The target is Group-specific protein from Bacillaceae: MNTMKKIIKKLFFSDLEKFSQSLGYSTWNELMDNSFHIFIIPPDAEWFATQLPNKNWAVWNDEGQPPFEYKEFVKWAEAIRYLRDIFEKNGSPEENWEPEGFEQNDDCYSQEPDKNKRIED

The starting antibody Fv, numbered sequentially along each chain: VH: EVQLVQSGAEVKKPGASVKVSCKASGYSFLIYKIHWVRQAPGQGLEWIGGIDPLDGETKYRRKFQGRVTMTADTSTSTVYMELSSLRSEDTAVYYCTRQYSPKLPSGLDYWGQGTLVTVSS VL: DVQVTQSPSSLSASVGDRVTITCRSSQSLDSRELTKGFSWYLHKPGKAPQLLIYGGSKRYSGVPDRFSGSGSGTDFTLTISSLQPEDFATYYCLQQHKGELTFGQGTKVEIK

This is the structural model for those sequences.
Amino acid sequence: MNTMKKIIKKLFFSDLEKFSQSLGYSTWNELMDNSFHIFIIPPDAEWFATQLPNKNWAVWNDEGQPPFEYKEFVKWAEAIRYLRDIFEKNGSPEENWEPEGFEQNDDCYSQEPDKNKRIED
Amino acid sequence: EVQLVQSGAEVKKPGASVKVSCKASGYSFLIYKIHWVRQAPGQGLEWIGGIDPLDGETKYRRKFQGRVTMTADTSTSTVYMELSSLRSEDTAVYYCTRQYSPKLPSGLDYWGQGTLVTVSS
Amino acid sequence: DVQVTQSPSSLSASVGDRVTITCRSSQSLDSRELTKGFSWYLHKPGKAPQLLIYGGSKRYSGVPDRFSGSGSGTDFTLTISSLQPEDFATYYCLQQHKGELTFGQGTKVEIK
């Protein structure tokens, strides 16, 4: 593999990395390290909240192909209530509402999630 | 629609290797892990290992360590499993399957149709 | 390594019966972690397995409400409240932990 082939590969970013970079992260893994699972709608969409480098929150789901659409909020409370509205409109069972980054007695509406409270795969 | 389509049945002699393919479509290939599970005649389901297509990171059941290699080809959205030093007890139906969540250790929601591998002298 | 013990290995039942299948995981780790990675599957000959329950108790899309999962820590139960003709199959539990997957040995549910 010569240097020209390496340069060509570098210039063709995956759409997944383009999505990550649009949110201010260099890689998908950095984006996901700052992301919190909120709920999943079987069979097709998992919904996330991601803290951005500017401390705003992006809300998005993984339906379809990257780059995914997202909506940005200044406050966590706005992001999580937007997600709750989507969740309720979909009619999902309450047990599917499982915001990551909280202990059992934490109130997800009144405080930001904590990366250290996540259960990782 | 999500699909995992596997390569066709194989007949091998003891000591040979087999390489089974699993082509994914209908979802964001890079963000979902793929696992391989087999079932020998009269036996239960057995996990072989899994791969993260994003970086190629693999985890194998200890029993298969040293005999199995899993790879992903992002340009074709295809995962491969190669099992070497085949024995008669490796005769089984081999399935590829998708992990339901990119983030959580949730179940296996989509399965390939299965590939029969027969090892006989 | 996590070990998973599933019981019974087989059972005979009639349409309308309540059926209970149990799995026990050998790990004594954080029970939230074990529960999140626990799932149940239905498997019929000639077909791929089908996801029934994930996260210990959550029904997958399209799974009838007669299927329920319960349990925490190391002990998990699949209950079929009223067996239907299509429910005669082999059932498997699965524990996922730290990227490793361990199936129970299976429970064959046969018509009586």
């Amino acid at each position: 593999m010569n240097t020209m082939k390496k340069i060509i590969k570098k210039l063709f970013f995956s759409d997944l990395e383009k999505f990550s970079q649009s949110l201010g992260y260099s890689t998908w893994n950095e984006l996901m390290d700052n992301s919190f699972h909120i709920f999943i709608i079987p069979p097709d969409a998992e919904w996330f909240a991601t803290q951005l480098p500017n401390k705003n929150w992006a809300v998005w789901n993984d339906e379809g192909q990257p780059p995914f659409e997202y909506k940005e909020f200044v406050k966590w409370a706005e992001a999580i209530r937007y997600l709750r509205d989507i969740f309720e409109k979909n009619g999902s069972p309450e047990e599917n509402w499982e915001p990551e980054g909280f202990e059992q007695n934490d109130d997800c509406y009144s405080q930001e999630p904590d990366k250290n409270k996540r259960i990782e795969d | 629609e999500v699909q995992l389509v596997q390569s066709g049945a194989e007949v091998k002699k003891p000591g040979a290797s087999v390489k089974v393919s699993c082509k994914a479509s209908g979802y964001s290939f890079l963000i979902y892990k793929i696992h391989w599970v087999r079932q020998a005649p009269g036996q239960g389901l057995e996990w072989i290992g899994g791969i993260d297509p994003l970086d190629g990171e693999t985890k194998y059941r200890r029993k298969f360590q040293g005999r199995v290699t899993m790879t992903a080809d992002t340009s074709t959205s295809t995962v491969y499993m190669e099992l070497s030093s085949l024995r008669s007890e490796d005769t089984a139906v081999y399935y590829c399957t998708r992990q339901y969540s990119p983030k959580l250790p949730s179940g296996l929601d989509y399965w390939g149709q299965g590939t029969l591998v027969t090892v006989s002298s | 390594d996590v070990q998973v013990t599933q019981s019974p290995s087989s059972l005979s039942a009639s349409v309308g019966d309540r059926v209970t299948i149990t799995c026990r995981s050998s790990q004594s780790l954080d029970s939230r972690e074990l529960t999140k990675g626990f799932s149940w599957y239905l498997h019929k000959p000639g077909k791929a397995p089908q996801l029934l329950i994930y996260g210990g108790s959550k029904r997958y899309s399209g799974v009838p409400d007669r299927f329920s999962g319960s349990g925490s820590g190391t002990d998990f139960t699949l209950t079929i409240s009223s067996l239907q003709p299509e429910d005669f199959a082999t059932y498997y539990c699965l524990q996922q932990h730290k990227g490793e997957l361990t199936f129970g040995q299976g429970t064959k549910v046969e018509i009586k």

Every structure and binding outcome here is computed rather than measured.

## Heavy-chain P102M

Heavy-chain Pro102, in CDR-H3, only grazes target Glu46, Phe48 and Asp62. Would P102M count as an affinity-maturing swap?

Prediction: No, it erodes affinity sharply, so the starting design remains the template, the best design so far. No reliable pose emerges; methionine may be too long for this spot.

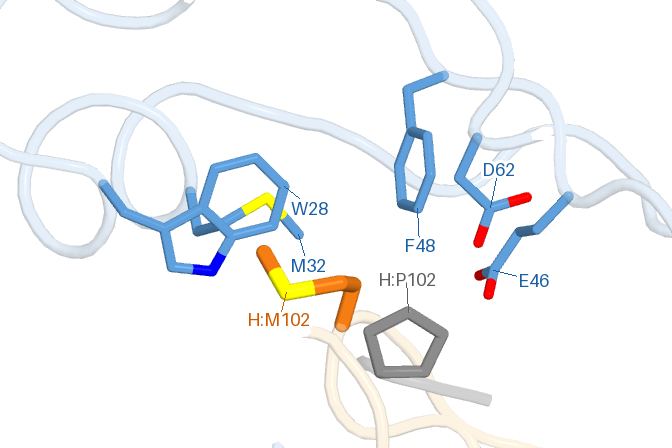
Heavy-chain P102M is overlaid on the template's pose, old side chain gray and new orange, with target Glu46, Phe48 and Asp62 in blue. Throughout, dashed lines are the polar contacts of just the one model drawn; a bond that most other predictions lack is treated as absent in the text.

## Heavy-chain L54Y

Heavy-chain Leu54, in CDR-H2, rests against target Trp28. Is L54Y better, worse or the same for binding?

Prediction: Far better, and it becomes the template. Tyrosine contacts target Leu16, Glu17, Trp28 and Asn29, hydrogen-bonding to Glu17 and the Trp28 backbone. A ring with a polar tip probably suits this partly greasy, partly polar patch.

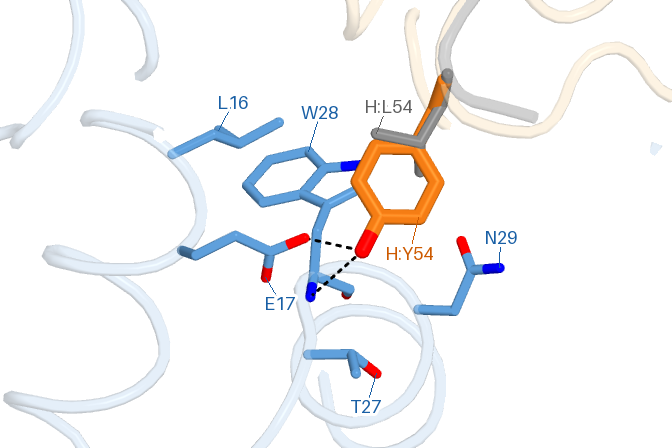
Heavy-chain L54Y appears with target Leu16, Glu17, Trp28 and Asn29.

## Heavy-chain Q99E

Heavy-chain Gln99, in CDR-H3, hydrogen-bonds to target Asp121. Would the Q99E variant bind better or worse than the template?

Prediction: Far worse. The pose is uncertain, but replacing a hydrogen-bond donor with a negative charge probably repels the aspartate.

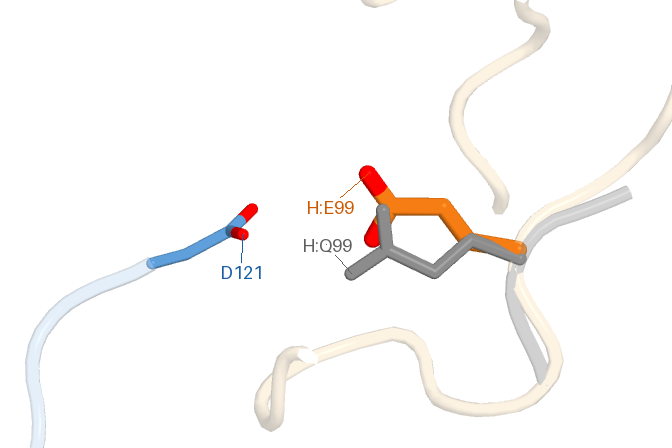
Heavy-chain Q99E appears with target Asp121.

## Heavy-chain K33H

Heavy-chain Lys33, in CDR-H1, forms a salt bridge with target Asp121. Does K33H strengthen the binder's hold?

Prediction: No, binding weakens. Histidine makes no lasting contact, and heavy-chain Lys103 loses a hydrogen bond to the target's Ser35 backbone. Histidine is probably too short and too rarely charged to replace lysine.

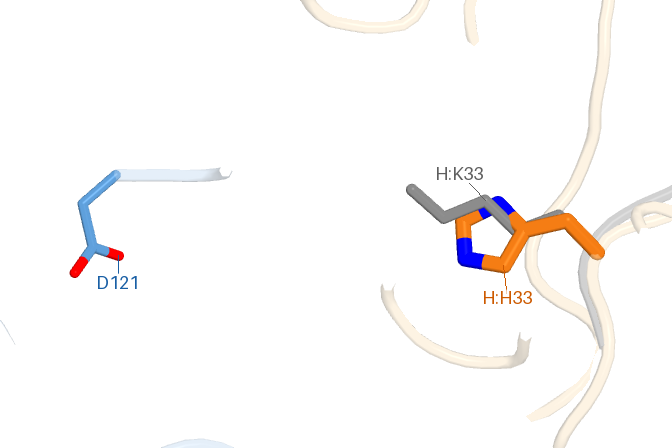
Heavy-chain K33H is shown with target Asp121.

## Heavy-chain P102I

Heavy-chain Pro102 still only brushes target Glu46, Phe48 and Asp62. Does P102I improve affinity?

Prediction: Yes, affinity improves, and the swap is kept. Isoleucine nestles against all three, its backbone hydrogen-bonding to Glu46, although some contacts elsewhere lapse. Unlike proline, it has a backbone NH to donate. So does methionine, which suggests that the compact, branched shape also matters.

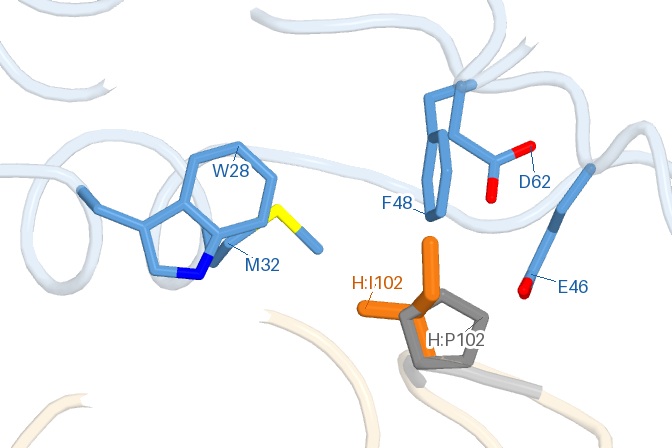
Heavy-chain P102I is shown with target Glu46, Phe48 and Asp62.

## Heavy-chain S101Y

Heavy-chain Ser101, in CDR-H3, hydrogen-bonds to target Glu46. Would S101Y mature affinity?

Prediction: No, it erodes affinity. Tyrosine touches target His37, Ile40 and Glu46 and hydrogen-bonds to Glu98, but heavy-chain Lys103 loses its contact with target Phe48 and its salt bridge to Glu100. The bulky ring seems to dislodge a more valuable neighbor.

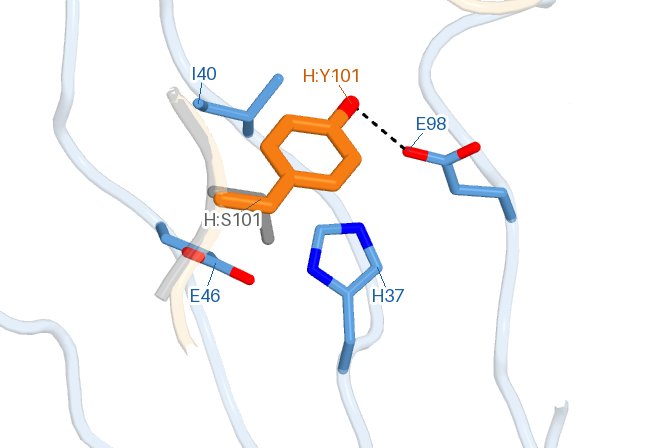
Heavy-chain S101Y appears with target His37, Ile40, Glu46 and Glu98.

## Heavy-chain Y54L

Heavy-chain Tyr54 now lies against target Phe13, Leu16, Trp28 and Asn29 and hydrogen-bonds to Glu17. Is the Y54L reversal better, worse or the same?

Prediction: Far worse. No dependable pose results, consistent with leucine lacking the ring and polar group this patch appears to favor.

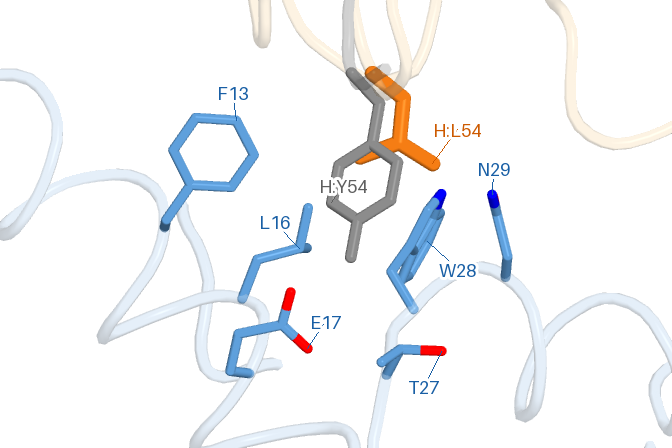
Heavy-chain Y54L is overlaid on the template's pose beside target Phe13, Leu16, Glu17, Trp28 and Asn29.

## Heavy-chain K103Y

Heavy-chain Lys103, in CDR-H3, touches target Met32, Ser35 and Phe48 and salt-bridges Glu100, though positive Arg118 is nearby. Would K103Y bind better or worse than the template?

Prediction: Far worse, with no trustworthy pose. Losing the salt bridge and crowding a ring into lysine's place are plausible causes.

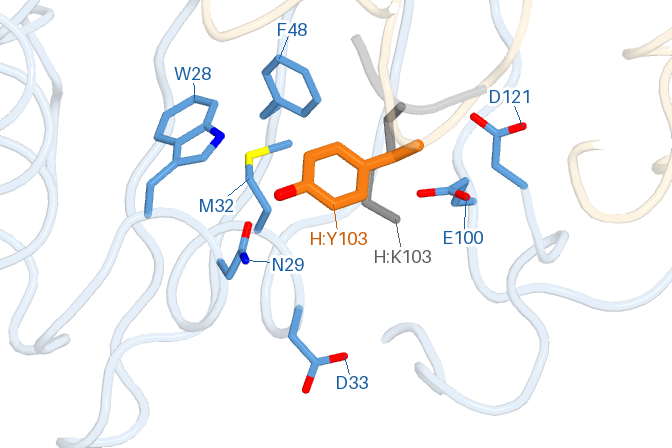
Heavy-chain K103Y is overlaid on the template's pose beside target Met32, Phe48 and Glu100.

## Heavy-chain Y100W

Heavy-chain Tyr100, in CDR-H3, contacts target Ile40, Pro43 and Asp44 and hydrogen-bonds to the Pro43 backbone. Does Y100W tighten the binder's grip?

Prediction: No, binding gets much weaker. Tryptophan meets target Ile40 and Pro42 without that hydrogen bond, and heavy-chain Arg98 loses its salt bridge to target Asp44. The larger ring may push the loop out of position.

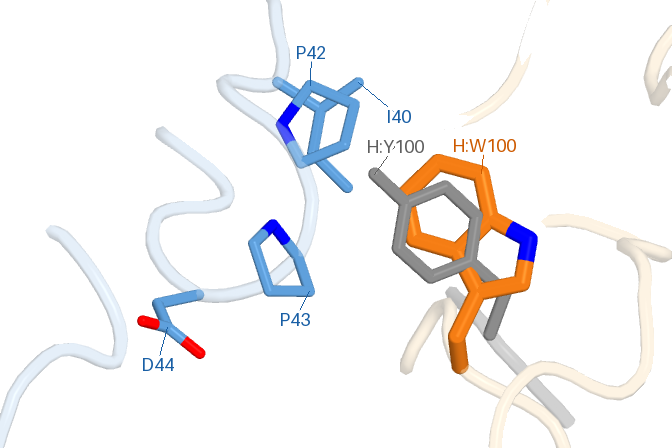
Heavy-chain Y100W appears with target Ile40, Pro42, Pro43 and Asp44.

## Heavy-chain Y54H

Heavy-chain Tyr54 covers the helical patch around target Trp28 and hydrogen-bonds to Glu17. Does Y54H raise affinity?

Prediction: No, affinity is about steady, and tyrosine stays. Histidine leans on target Trp28 and hydrogen-bonds to Asn29, suggesting that a smaller polar ring suffices.

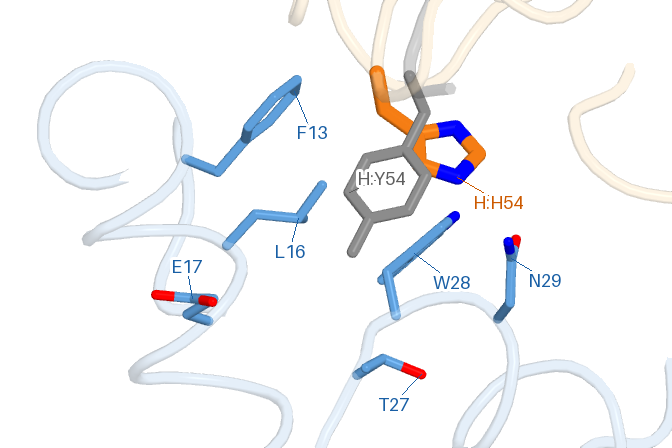
Heavy-chain Y54H is shown with target Glu17, Trp28 and Asn29.

## Light-chain K58D

Light-chain Lys58, in CDR-L2, touches target Glu95 and salt-bridges Glu98. Would K58D be an affinity-maturing swap?

Prediction: No, it erodes affinity severely. Aspartate sits near both glutamates, probably turning attraction into repulsion.

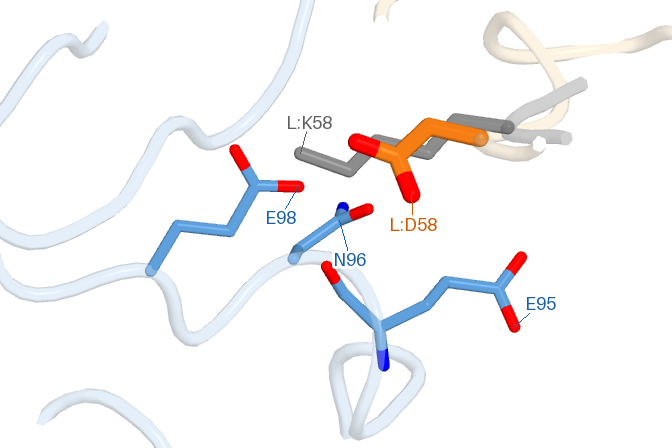
Light-chain K58D appears with target Glu95, Asn96 and Glu98.

## Heavy-chain K103F

Heavy-chain Lys103 runs along target Met32, Ser35 and Phe48 and pairs with Glu100. Is K103F better, worse or the same for binding?

Prediction: Far worse, with no clear pose. Phenylalanine fares like tyrosine, implying that the site favors a slender, positive side chain over a ring.

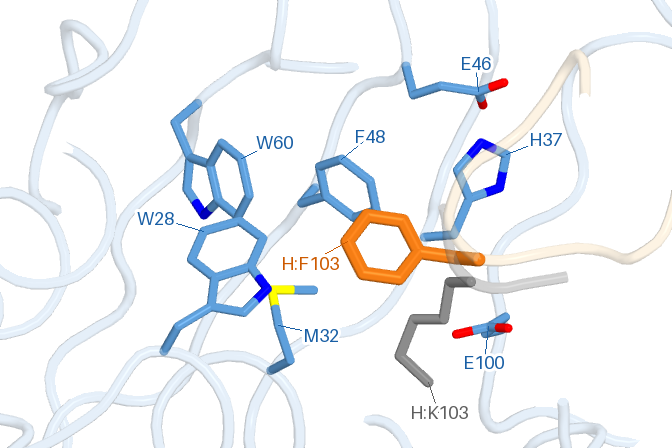
Heavy-chain K103F is shown with target Met32, Phe48 and Glu100.

## Heavy-chain Y32K

Heavy-chain Tyr32, in CDR-H1, hydrogen-bonds to target Asp62. Would Y32K bind better or worse than the template?

Prediction: Better, and it becomes the template. Lysine salt-bridges target Asp44, while heavy-chain Ile31 gains contact with target Asp62 and light-chain Lys36 with target Ile119. Positive charge likely suits these neighboring aspartates.

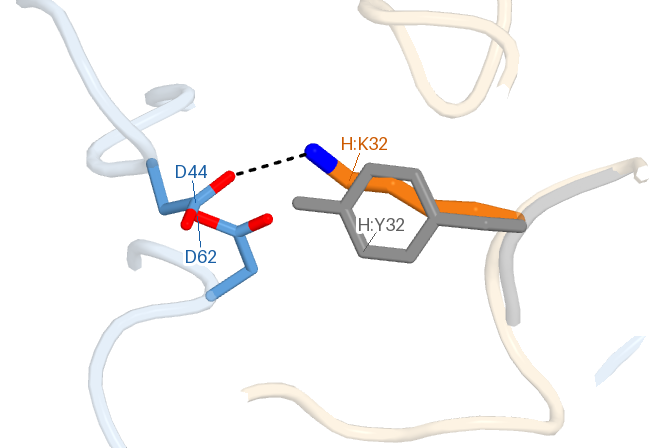
Heavy-chain Y32K appears with target Asp44 and Asp62.

## Heavy-chain L104I

Heavy-chain Leu104, in CDR-H3, sits against target His37 and Glu100. Does L104I strengthen the hold?

Prediction: No, binding stays roughly where it was, and leucine remains. Isoleucine keeps both contacts, while heavy-chain Lys32 switches from target Asp44 to Asp62, apparently an even trade.

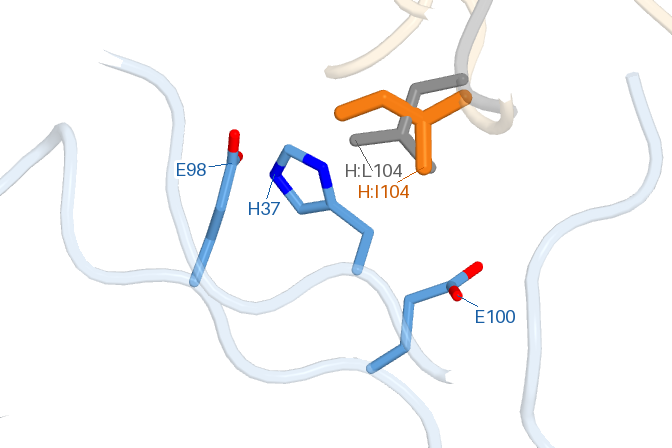
Heavy-chain L104I is shown with target His37, Glu98 and Glu100.

## Heavy-chain Y100L

In the current template, heavy-chain Tyr100 touches only target Ile40. Does Y100L improve affinity?

Prediction: No, affinity is about level, and the template stands. Leucine keeps that contact, while gains and losses elsewhere seem to cancel. Moderate hydrophobic bulk is apparently enough here.

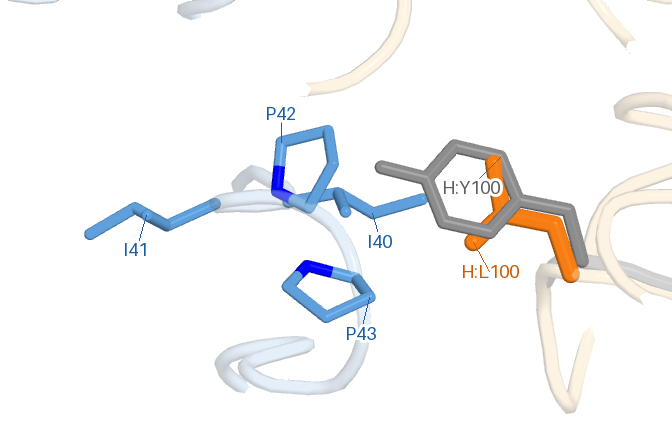
Heavy-chain Y100L appears with target Ile40, Pro42 and Pro43.

## Light-chain S61G

Light-chain Ser61, in CDR-L2, touches target Pro42. Would S61G mature affinity?

Prediction: No, affinity stays essentially flat, and serine is retained. Glycine makes no lasting contact, suggesting that the touch contributes little.

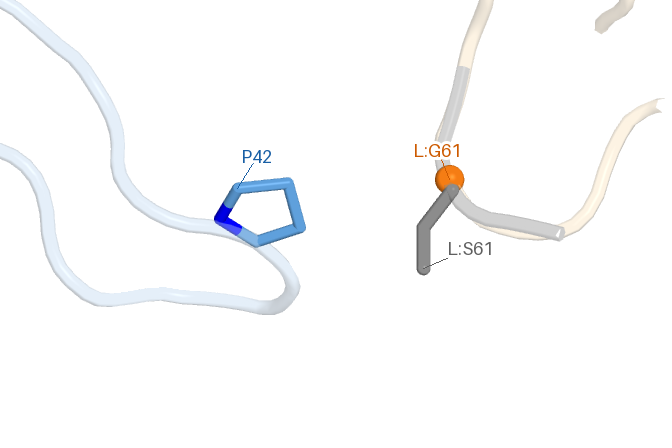
Light-chain S61G is shown with target Pro42.

## What the target wants

The best design carries heavy-chain Y32K/L54Y/P102I and is predicted to bind far better than the start: VH: EVQLVQSGAEVKKPGASVKVSCKASGYSFLIKKIHWVRQAPGQGLEWIGGIDPYDGETKYRRKFQGRVTMTADTSTSTVYMELSSLRSEDTAVYYCTRQYSIKLPSGLDYWGQGTLVTVSS VL: DVQVTQSPSSLSASVGDRVTITCRSSQSLDSRELTKGFSWYLHKPGKAPQLLIYGGSKRYSGVPDRFSGSGSGTDFTLTISSLQPEDFATYYCLQQHKGELTFGQGTKVEIK

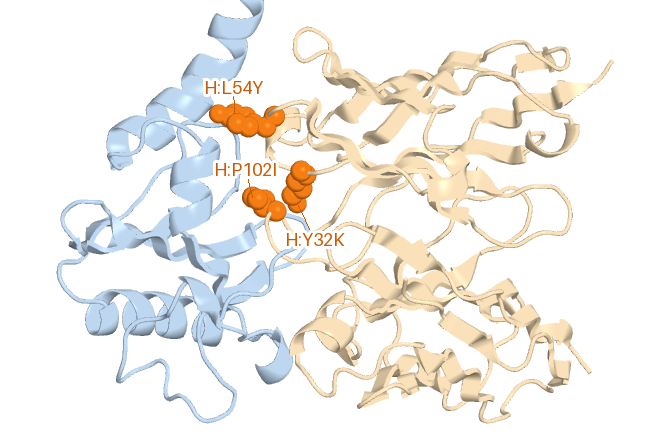
The final complex shows the target in pale blue, the binder in pale orange and the swapped side chains as orange spheres.

The predictions favor positive charges facing the target's acidic residues: heavy-chain Lys32, Lys33 and Lys103 opposite target Asp44, Asp121 and Glu100, respectively, and light-chain Lys58 opposite target Glu98. Target Asp121 also favors a hydrogen-bond donor at heavy-chain 99.

For shape, they favor a polar aromatic ring at heavy-chain 54 against target Trp28, a branched hydrophobic residue at heavy-chain 102 against target Phe48, and small serine at heavy-chain 101. There is latitude for tyrosine or leucine at heavy-chain 100, leucine or isoleucine at heavy-chain 104, and serine or glycine at light-chain 61.

They disfavor acids at heavy-chain 99 or light-chain 58. On the heavy chain, they also disfavor rings replacing Lys33 or Lys103, leucine at 54, tryptophan at 100, tyrosine at 101 and methionine at 102. Added bulk in CDR-H3 can apparently cost its neighbors more than it gains.